Nanobody substitutions at the surface of a CutA homolog

The nanobody covered a patch of an ecdysozoan CutA homolog where helices, strands and loops meet, a surface mixing prolines and aromatic rings with acidic side chains. Nothing was measured experimentally: all structures and binding effects were computed predictions.

Target sequence: MDRETTCLFSTGTHSVSYVTTPSDEVATKLAEGLLSQNLAACVNIIPGVKSVYKWEGKVNTDTEHMMIIKSRTSRLEDMTKWIRENHPYEVCEVISMPITQGNPPYLQWISDNVPPK

Starting nanobody: DVQLVESGGGLVQPGGSLRLSCAASGFTSNKYVLGWFRQAPGKEREFIGAITLKLNATFYAVSEWGRFTISRDNSKNTLYLQMNSLRPEDTAVYYCAAARFGGHRSQLEFDYWGQGTLVTVSS

Here is the predicted structure of the unmutated complex.
């Protein structure tokens, strides 16, 4: 018995999400809130993100922080709602993608920290 | 309605410190951002930084305002701006402002303004 069964999770049971924020402190407090609500297992915070976008007919450029959030796909609706209610921007960037492959112990760890509904 | 009243301005020597206060009232929810701006004579109004009411989290203009710190009184609706190592270039009218969540991504629309408090930095 030198191998385990390889199909521990269906594809897309876990997701990665991207959120931008205006500062490290906003990103950190959102991350801490998500963890305390059991809505995310891990958040990476990346500084120095240049955001270029059109708003009201003008091109805008900002420097922001990126949150990379690992969570359970079935919790994404609650996660997104919580972020919208706490983010300083009304139309905040929150987008998510399913994880199609990953290190099985890490995927299990996400599940252990983010229970299903 | 939201009301904002600044205080604490005055004359200060270069290298000195000053703490501005903004008494804030009339919020209908915790979905506001409180901010500080300043306007020097003949110049455009300049964003300094802000704090979110719900998260109690700060963010500052990209211009590296390391000498300035924004905070709130935990027991009162009072916003502070601590200004250290003041320079003559910091001479301006300082404004407290509030934004209700406003539909701009990355840009808050500050709809509520105080009357301003004058800070003069000179020998």
């Amino acid at each position: 018995m030198d191998r385990e069964t390889t199909c521990l999770f269906s594809t897309g049971t876990h997701s990665v999400s991207y959120v931008t924020t205006p500062s490290d402190e906003v990103a950190t407090k959102l991350a801490e809130g998500l963890l305390s609500q059991n809505l995310a297992a891990c958040v990476n915070i990346i500084p120095g993100v240049k955001s270029v976008y059109k708003w009201e007919g003008k091109v805008n450029t900002d420097t922001e922080h990126m949150m990379i959030i690992k969570s359970r796909t079935s919790r994404l609706e609650d996660m997104t709602k919580w972020i919208r209610e706490n983010h300083p921007y009304e139309v905040c960037e929150v987008i998510s993608m399913p994880i199609t492959q990953g290190n099985p112990p890490y995927l299990q760890w996400i599940s252990d920290n983010v229970p299903p509904k | 309605d939201v009301q904002l009243v600044e205080s604490g301005g005055g004359l200060v020597q270069p290298g000195g410190s000053l703490r501005l206060s903004c008494a804030a009232s009339g919020f209908t929810s915790n979905k506001y951002v409180l901010g500080w701006f300043r306007q020097a004579p003949g110049k455009e109004r300049e964003f300094i930084g802000a704090i979110t009411l719900k998260l109690n989290a700060t963010f500052y203009a990209v211009s590296e305002w390391g000498r300035f710190t924004i905070s709130r009184d935990n027991s009162k609706n009072t916003l502070y701006l601590q200004m250290n190592s003041l320079r003559p270039e910091d001479t301006a009218v300082y404004y407290c402002a509030a934004a209700r969540f406003g539909g701009h991504r990355s840009q808050l629309e500050f709809d509520y303004w105080g009357q301003g408090t004058l800070v003069t930095v000179s020998s």

Numbering is sequential along each chain, not by an antibody scheme. Initially, the binder's CDR2 lay against target Glu25, Lys29 and Asn86, while CDR3 reached target Tyr53, Trp55, Glu64 and Tyr89. Each mutant was made from the best design so far, called the parent sequence.

1. The K54N/S106G mutant was predicted to bind about as strongly as the parent sequence. Binder Asn54 kept the lysine's packing against target Asn86 and added hydrogen bonds to the backbone there and at His87. Binder Gly106 only grazed target Tyr53, where the serine had packed, and binder Thr58 lost its backbone hydrogen bonds. Gains and losses may have cancelled, and neither substitution was kept.

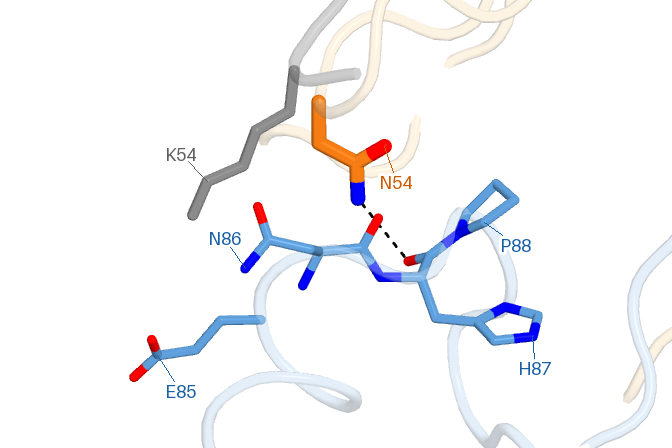
K54N beside target Asn86 and His87, with the old side chain gray, the new one orange and target residues blue. Each close-up shows one of several predicted models, with close polar atoms joined by dashes; the discussion ignores those that don't recur across predictions.

2. The F101W/R105K mutant's predicted affinity was higher than the parent's. Binder Phe101 had merely brushed the target, whereas the larger tryptophan settled against target Pro22, Pro88 and Tyr89, whose rings offer good surfaces for an indole. Binder Lys105 lost the arginine's hydrogen bond to target Thr20 but kept the salt bridges to Glu64 and Glu93. The added packing plausibly helped, though its share was not isolated. Both substitutions were carried forward.

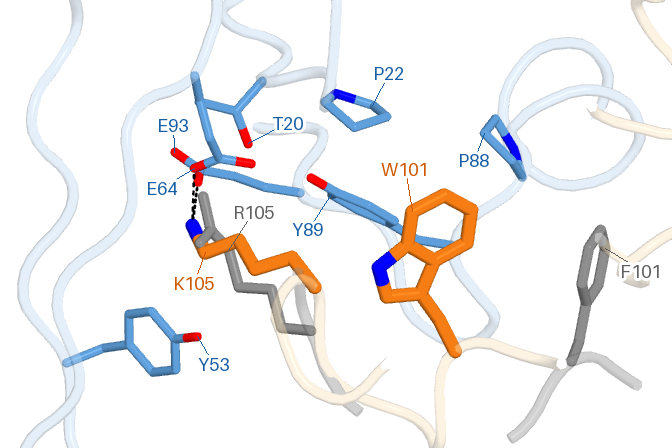
F101W/R105K among target Thr20, Pro22, Glu64, Pro88, Tyr89 and Glu93.

3. Versus the parent sequence, A57N/R100Y was predicted to bind far worse. Binder Ala57 had rested against target Glu25 and Val26, and binder Arg100 had formed a salt bridge with target Glu90. The mutant could not be placed reliably, so crowding at the helix and loss of the charge pair were only possible explanations.

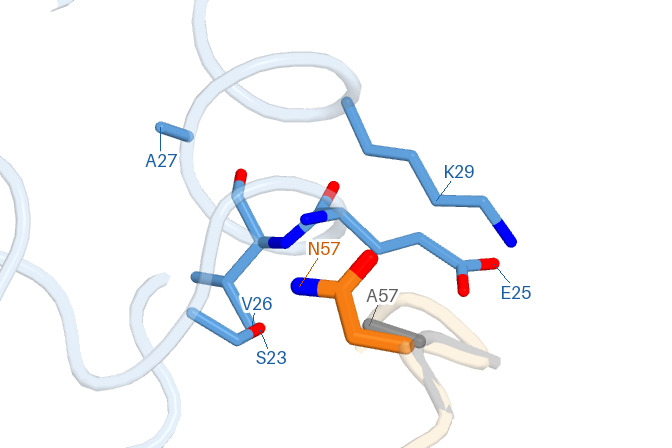
A57N, laid onto the parent's pose, near target Glu25, Val26 and Lys29.

4. With L55T/G102E, the modelled complex seemed much more loosely bound, and had no dependable geometry. Binder Leu55 had packed against target Val26, Lys29 and Leu30, which a shorter, more polar threonine would probably cover poorly. Binder Gly102 had made no steady contact, but a glutamate there may have been unwelcome near this acidic surface.

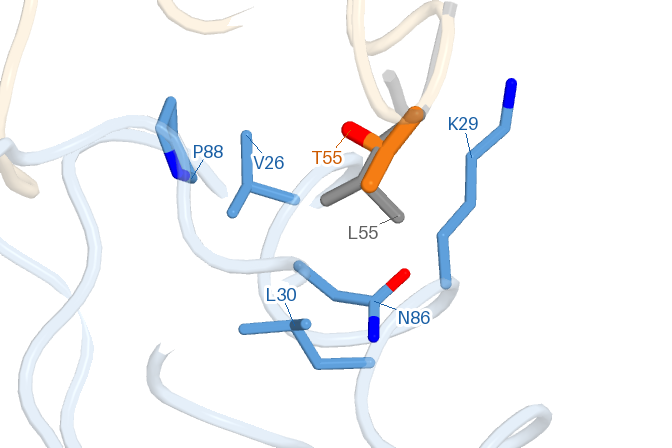
L55T, laid onto the parent's pose, near target Val26, Lys29 and Leu30.

5. Incorporating K54N/N56D sharply reduced predicted affinity and left the binding mode uncertain. Binder Lys54 had lain against target Asn86, and binder Asn56 had made a backbone hydrogen bond to target Lys29. The earlier tolerance of K54N cast suspicion on the aspartate, albeit in a different background. The contacts did not explain why an acid near a lysine should hurt.

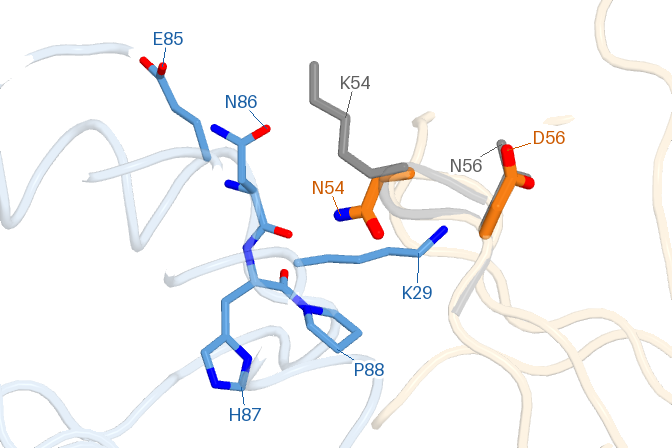
K54N/N56D with target Lys29, Asn86 and His87.

6. The K54Y/R100P mutant appeared, in the prediction, to bind far less strongly than the parent sequence. No trustworthy pose emerged. Proline could not preserve binder Arg100's salt bridge to target Glu90 and may have distorted CDR3 by restricting its backbone, while tyrosine may have been too bulky for binder Lys54's place against target Asn86.

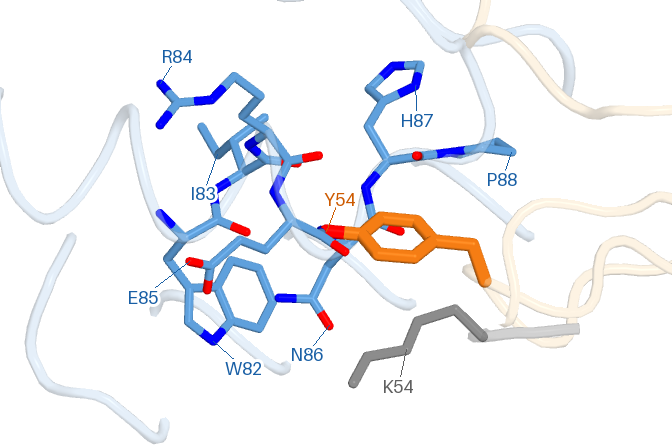
K54Y, laid onto the parent's pose, beside target Trp82 through Pro88.

7. The computed affinity of K31R/H104P was far below the parent's, and its placement was unresolved. Binder Lys31 had donated hydrogen bonds to the backbone of target Arg84 and His87, an arrangement that arginine's broad guanidinium might fit poorly. Proline also removed binder His104's imidazole, which had packed against target Tyr53 and Trp55. Either change could have been responsible.

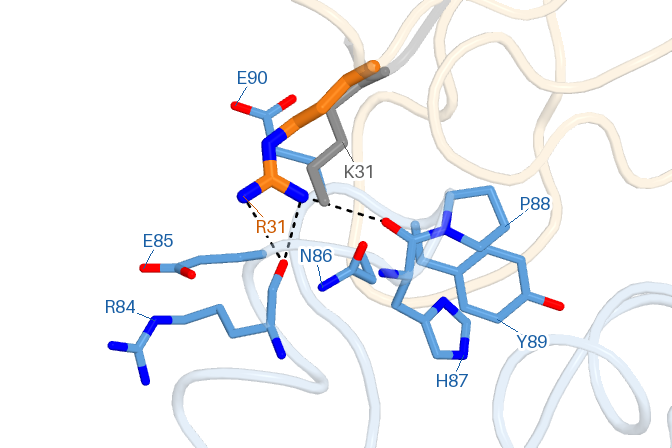
K31R beside target Arg84, His87 and Glu90.

8. Against the parent sequence, N30S/L55Y was expected to bind much worse. Binder Asn30 had hydrogen-bonded to the backbone of target Glu85, which serine might not reach. Tyrosine put a large, rigid ring where binder Leu55 had fitted against target Val26, Lys29 and Leu30. Without a credible pose, a poor fit remained an inference.

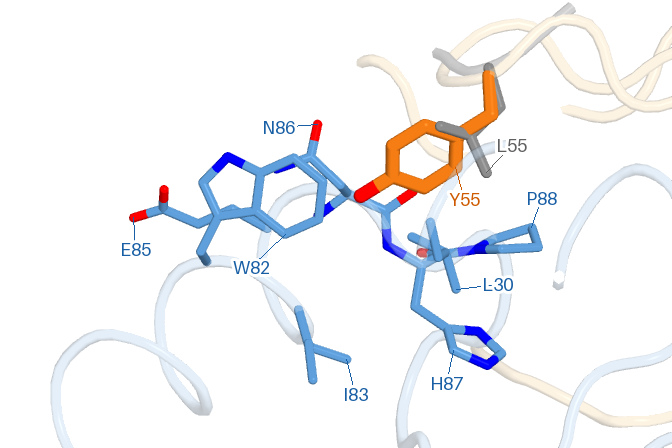
L55Y, laid onto the parent's pose, near target Leu30, Trp82 and Asn86.

9. With L55M/Q107W, the complex was predicted to be far looser, with no well-defined arrangement. Methionine kept binder position 55 hydrophobic but lacked leucine's branched shape. Binder Gln107 had packed against target Trp55 and hydrogen-bonded to target Asn60, and a bulky indole may have disturbed both interactions.

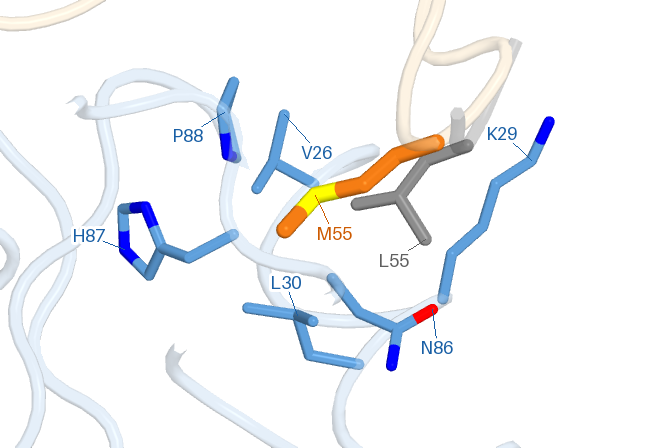
L55M, laid onto the parent's pose, near target Val26, Lys29, Leu30 and Asn86.

10. Incorporating K54A/G103T raised predicted affinity. Binder Gly103 had only skimmed target Trp55 and Val91, but threonine, carrying both a methyl and a hydroxyl, packed against Val91 and hydrogen-bonded to its backbone. Binder Ala54 still touched target Asn86, suggesting that the long lysine was dispensable. Binder Phe59 also gained packing against target Pro22 and Ser23. This mutant became the parent sequence.

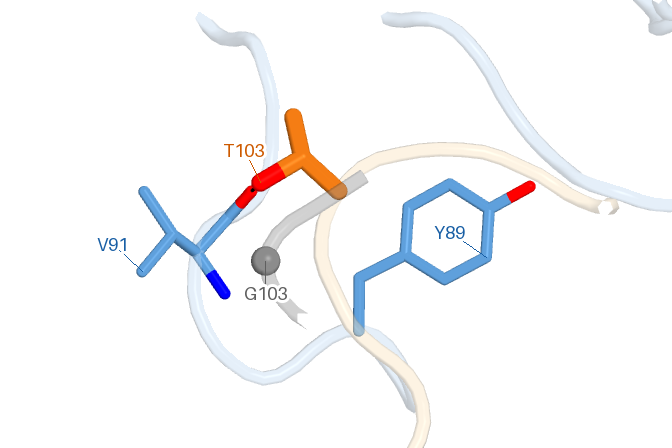
G103T near target Tyr89 and Val91, with the old binder laid onto the new pose.

11. The A54N/E109Y mutant was predicted to bind much less strongly than the parent sequence, and could not be positioned with confidence. Binder Glu109 had packed against target Trp55 near the like charge of target Glu56, so tyrosine might have relieved a repulsion. Asparagine at binder position 54, beside target Asn86, had been tolerated once before. The contacts offered no clear explanation.

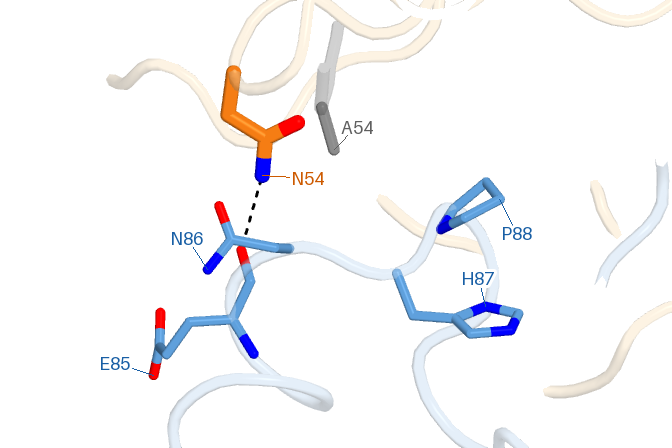
A54N beside target Glu85, Asn86, His87 and Pro88.

12. The S29Y/S106K mutant's modelled affinity was far lower than the parent's. Binder Lys106 formed a salt bridge with target Glu56, but gave up the serine's backbone and side-chain hydrogen bonds to target Asp62. Binder Tyr29, replacing a serine with no stable contact, only grazed target Glu90, and binder Trp101 lost its backbone pairing with that glutamate. The new charge pair apparently could not repay these losses.

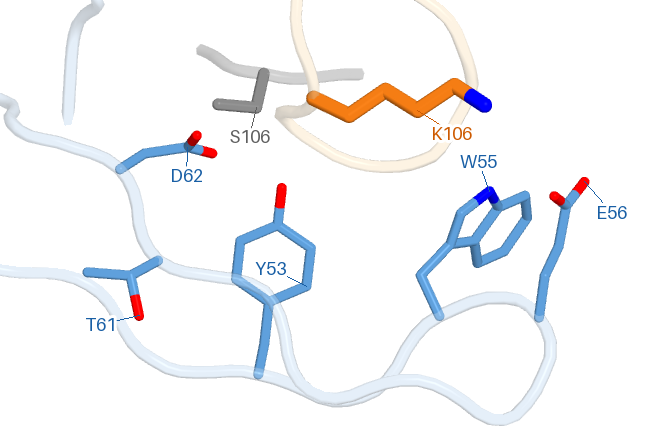
S106K among target Tyr53, Trp55, Glu56 and Asp62.

13. Versus the parent sequence, T58A/W101F was computed to bind far worse. Binder Ala58 retained a backbone hydrogen bond to target Glu25 but lost the one from threonine's hydroxyl. Binder Phe101 kept the tryptophan's partners, though presumably covering less of them, while binder His104 and Lys105 stopped packing against target Glu64. Both the missing hydroxyl and the smaller ring may have contributed.

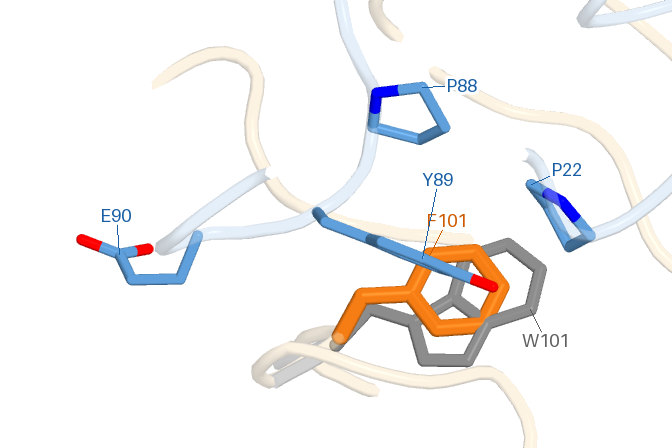
W101F against target Pro22, Pro88, Tyr89 and Glu90.

14. With K31E/A57V, the predicted complex seemed far more loosely bound and had no reliable pose. Glutamate could not donate binder Lys31's hydrogen bonds to the backbone of target Arg84 and His87, and might have been repelled by target Glu90. Valine also added branched bulk where binder Ala57 had met target Glu25.

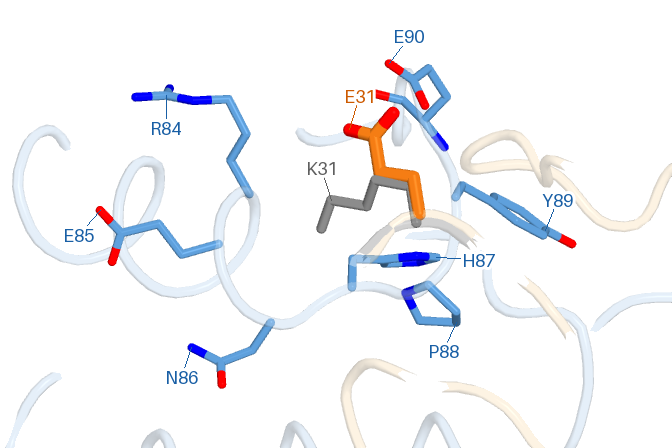
K31E, laid onto the parent's pose, near target Arg84, His87 and Glu90.

15. Incorporating W101F/T103S reduced predicted affinity. Binder Phe101 still packed against target Pro22, Pro88 and Tyr89 but lost the backbone pairing with Glu90. Binder Ser103 stayed against target Val91 without hydrogen-bonding to its backbone. The smaller side chains may have held CDR3 less firmly along this target loop.

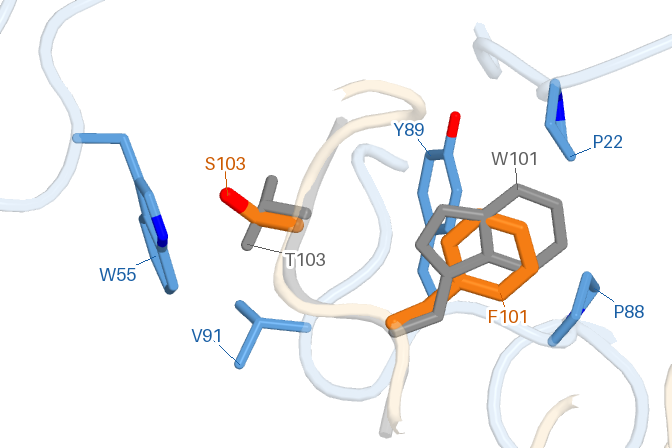
W101F/T103S with target Pro22, Pro88, Tyr89 and Val91.

16. The H104F/K105L mutant seemed, as modelled, to bind far less strongly than the parent sequence. Binder His104 had hydrogen-bonded to target Glu64, and binder Lys105 had done so, mostly through its backbone, to target Pro22, Asp62, Glu64 and Tyr89. The phenylalanine hardly reached the target, and the leucine lay against target Tyr53 and Trp55 instead. Hydrophobic packing was apparently a poor exchange for this polar network.

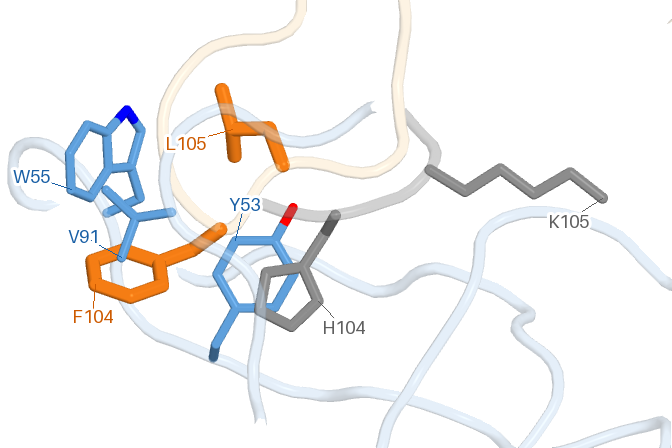
H104F/K105L near target Tyr53, Trp55 and Val91, with the old binder laid onto the new pose.

17. The predicted affinity of G102Y/T103R exceeded the parent's. Binder Tyr102 preserved the glycine's backbone pairing with target Glu90 and Val91 and added a ring against target Trp55 and Val91. Binder Arg103 still packed against that valine but lost the threonine's hydrogen bond. Aromatic packing may have outweighed the loss, perhaps helped by positive charge near an acidic surface, although no new salt bridge appeared. Both substitutions were kept.

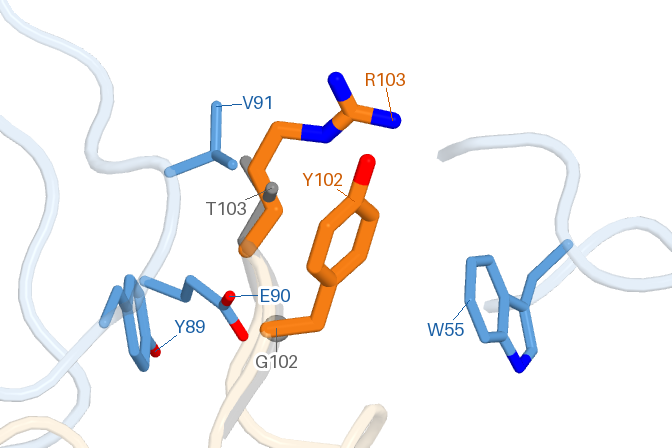
G102Y/T103R with target Trp55, Tyr89, Glu90 and Val91.

18. Compared with the parent sequence, K31R/R103V was predicted to bind much worse. Binder Arg31 kept the lysine's hydrogen bond to the backbone of target Arg84 but lost those to Glu85 and His87, suggesting that a compact ammonium group fitted better. Binder Val103 maintained packing against target Val91, although removing the positive charge may also have mattered.

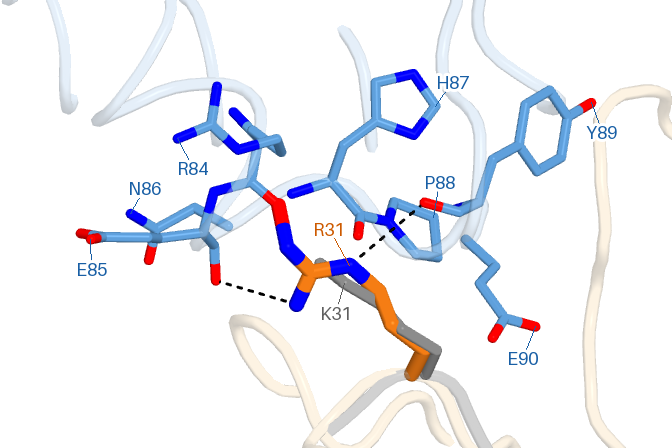
K31R beside target Arg84, Glu85, His87 and Glu90.

19. With K31R/T52N, the computed complex seemed much less tightly bound, and its geometry was uncertain. Arginine may again have disrupted binder Lys31's hydrogen bonds to the target backbone. Binder Thr52 had rested on target Pro88, a nonpolar contact for which asparagine was probably less suited.

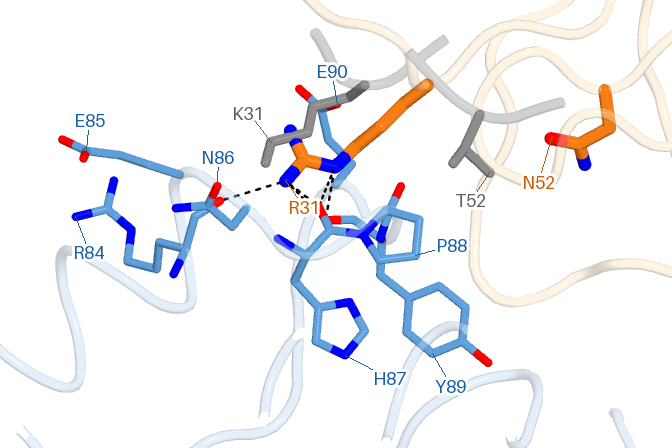
K31R/T52N with target Arg84, Glu85, His87 and Pro88.

The best design overall was mutant 17, which carried K54A/F101W/G102Y/G103R/R105K relative to the start. It was predicted to bind far better than the starting nanobody, with a confidently modelled interface.

Final sequence: DVQLVESGGGLVQPGGSLRLSCAASGFTSNKYVLGWFRQAPGKEREFIGAITLALNATFYAVSEWGRFTISRDNSKNTLYLQMNSLRPEDTAVYYCAAARWYRHKSQLEFDYWGQGTLVTVSS

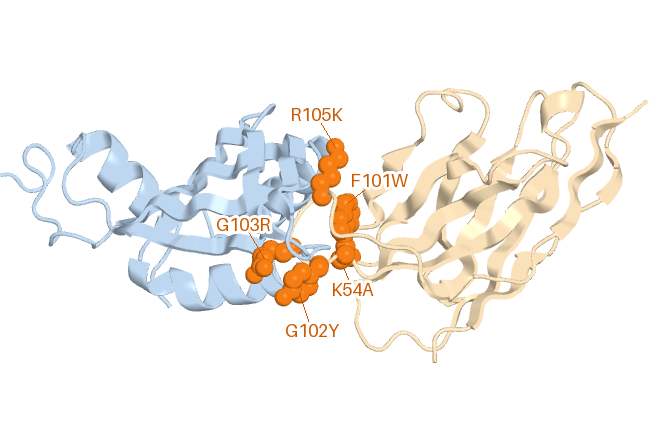
The whole final complex, with the target pale blue, the binder pale orange and side chains that differ from the start as orange spheres.

Because substitutions came in pairs, preferences at single positions remained inferences. The predictions favored a CDR3 whose backbone paired with target Glu90 and Val91 and which carried large aromatics: binder Trp101 against target Pro22, Pro88 and Tyr89, and binder Tyr102 against target Trp55 and Val91. Around these they favored polar partners for the target's acids, with binder Arg100 at target Glu90, and binder His104, Lys105 and Ser106 at target Asp62 and Glu64. Threonine and arginine each served at binder position 103.

Elsewhere on the binder, the predictions favored lysine at 31 to meet the target backbone, leucine at 55 against the helices, threonine at 52 and 58, and alanine at 54 and 57. They argued against arginine or glutamate at 31, reshaping Leu55, introducing proline at 100 or 104, and trading CDR3's hydrogen bonds to target Asp62 and Glu64 for hydrophobic contact or a salt bridge elsewhere.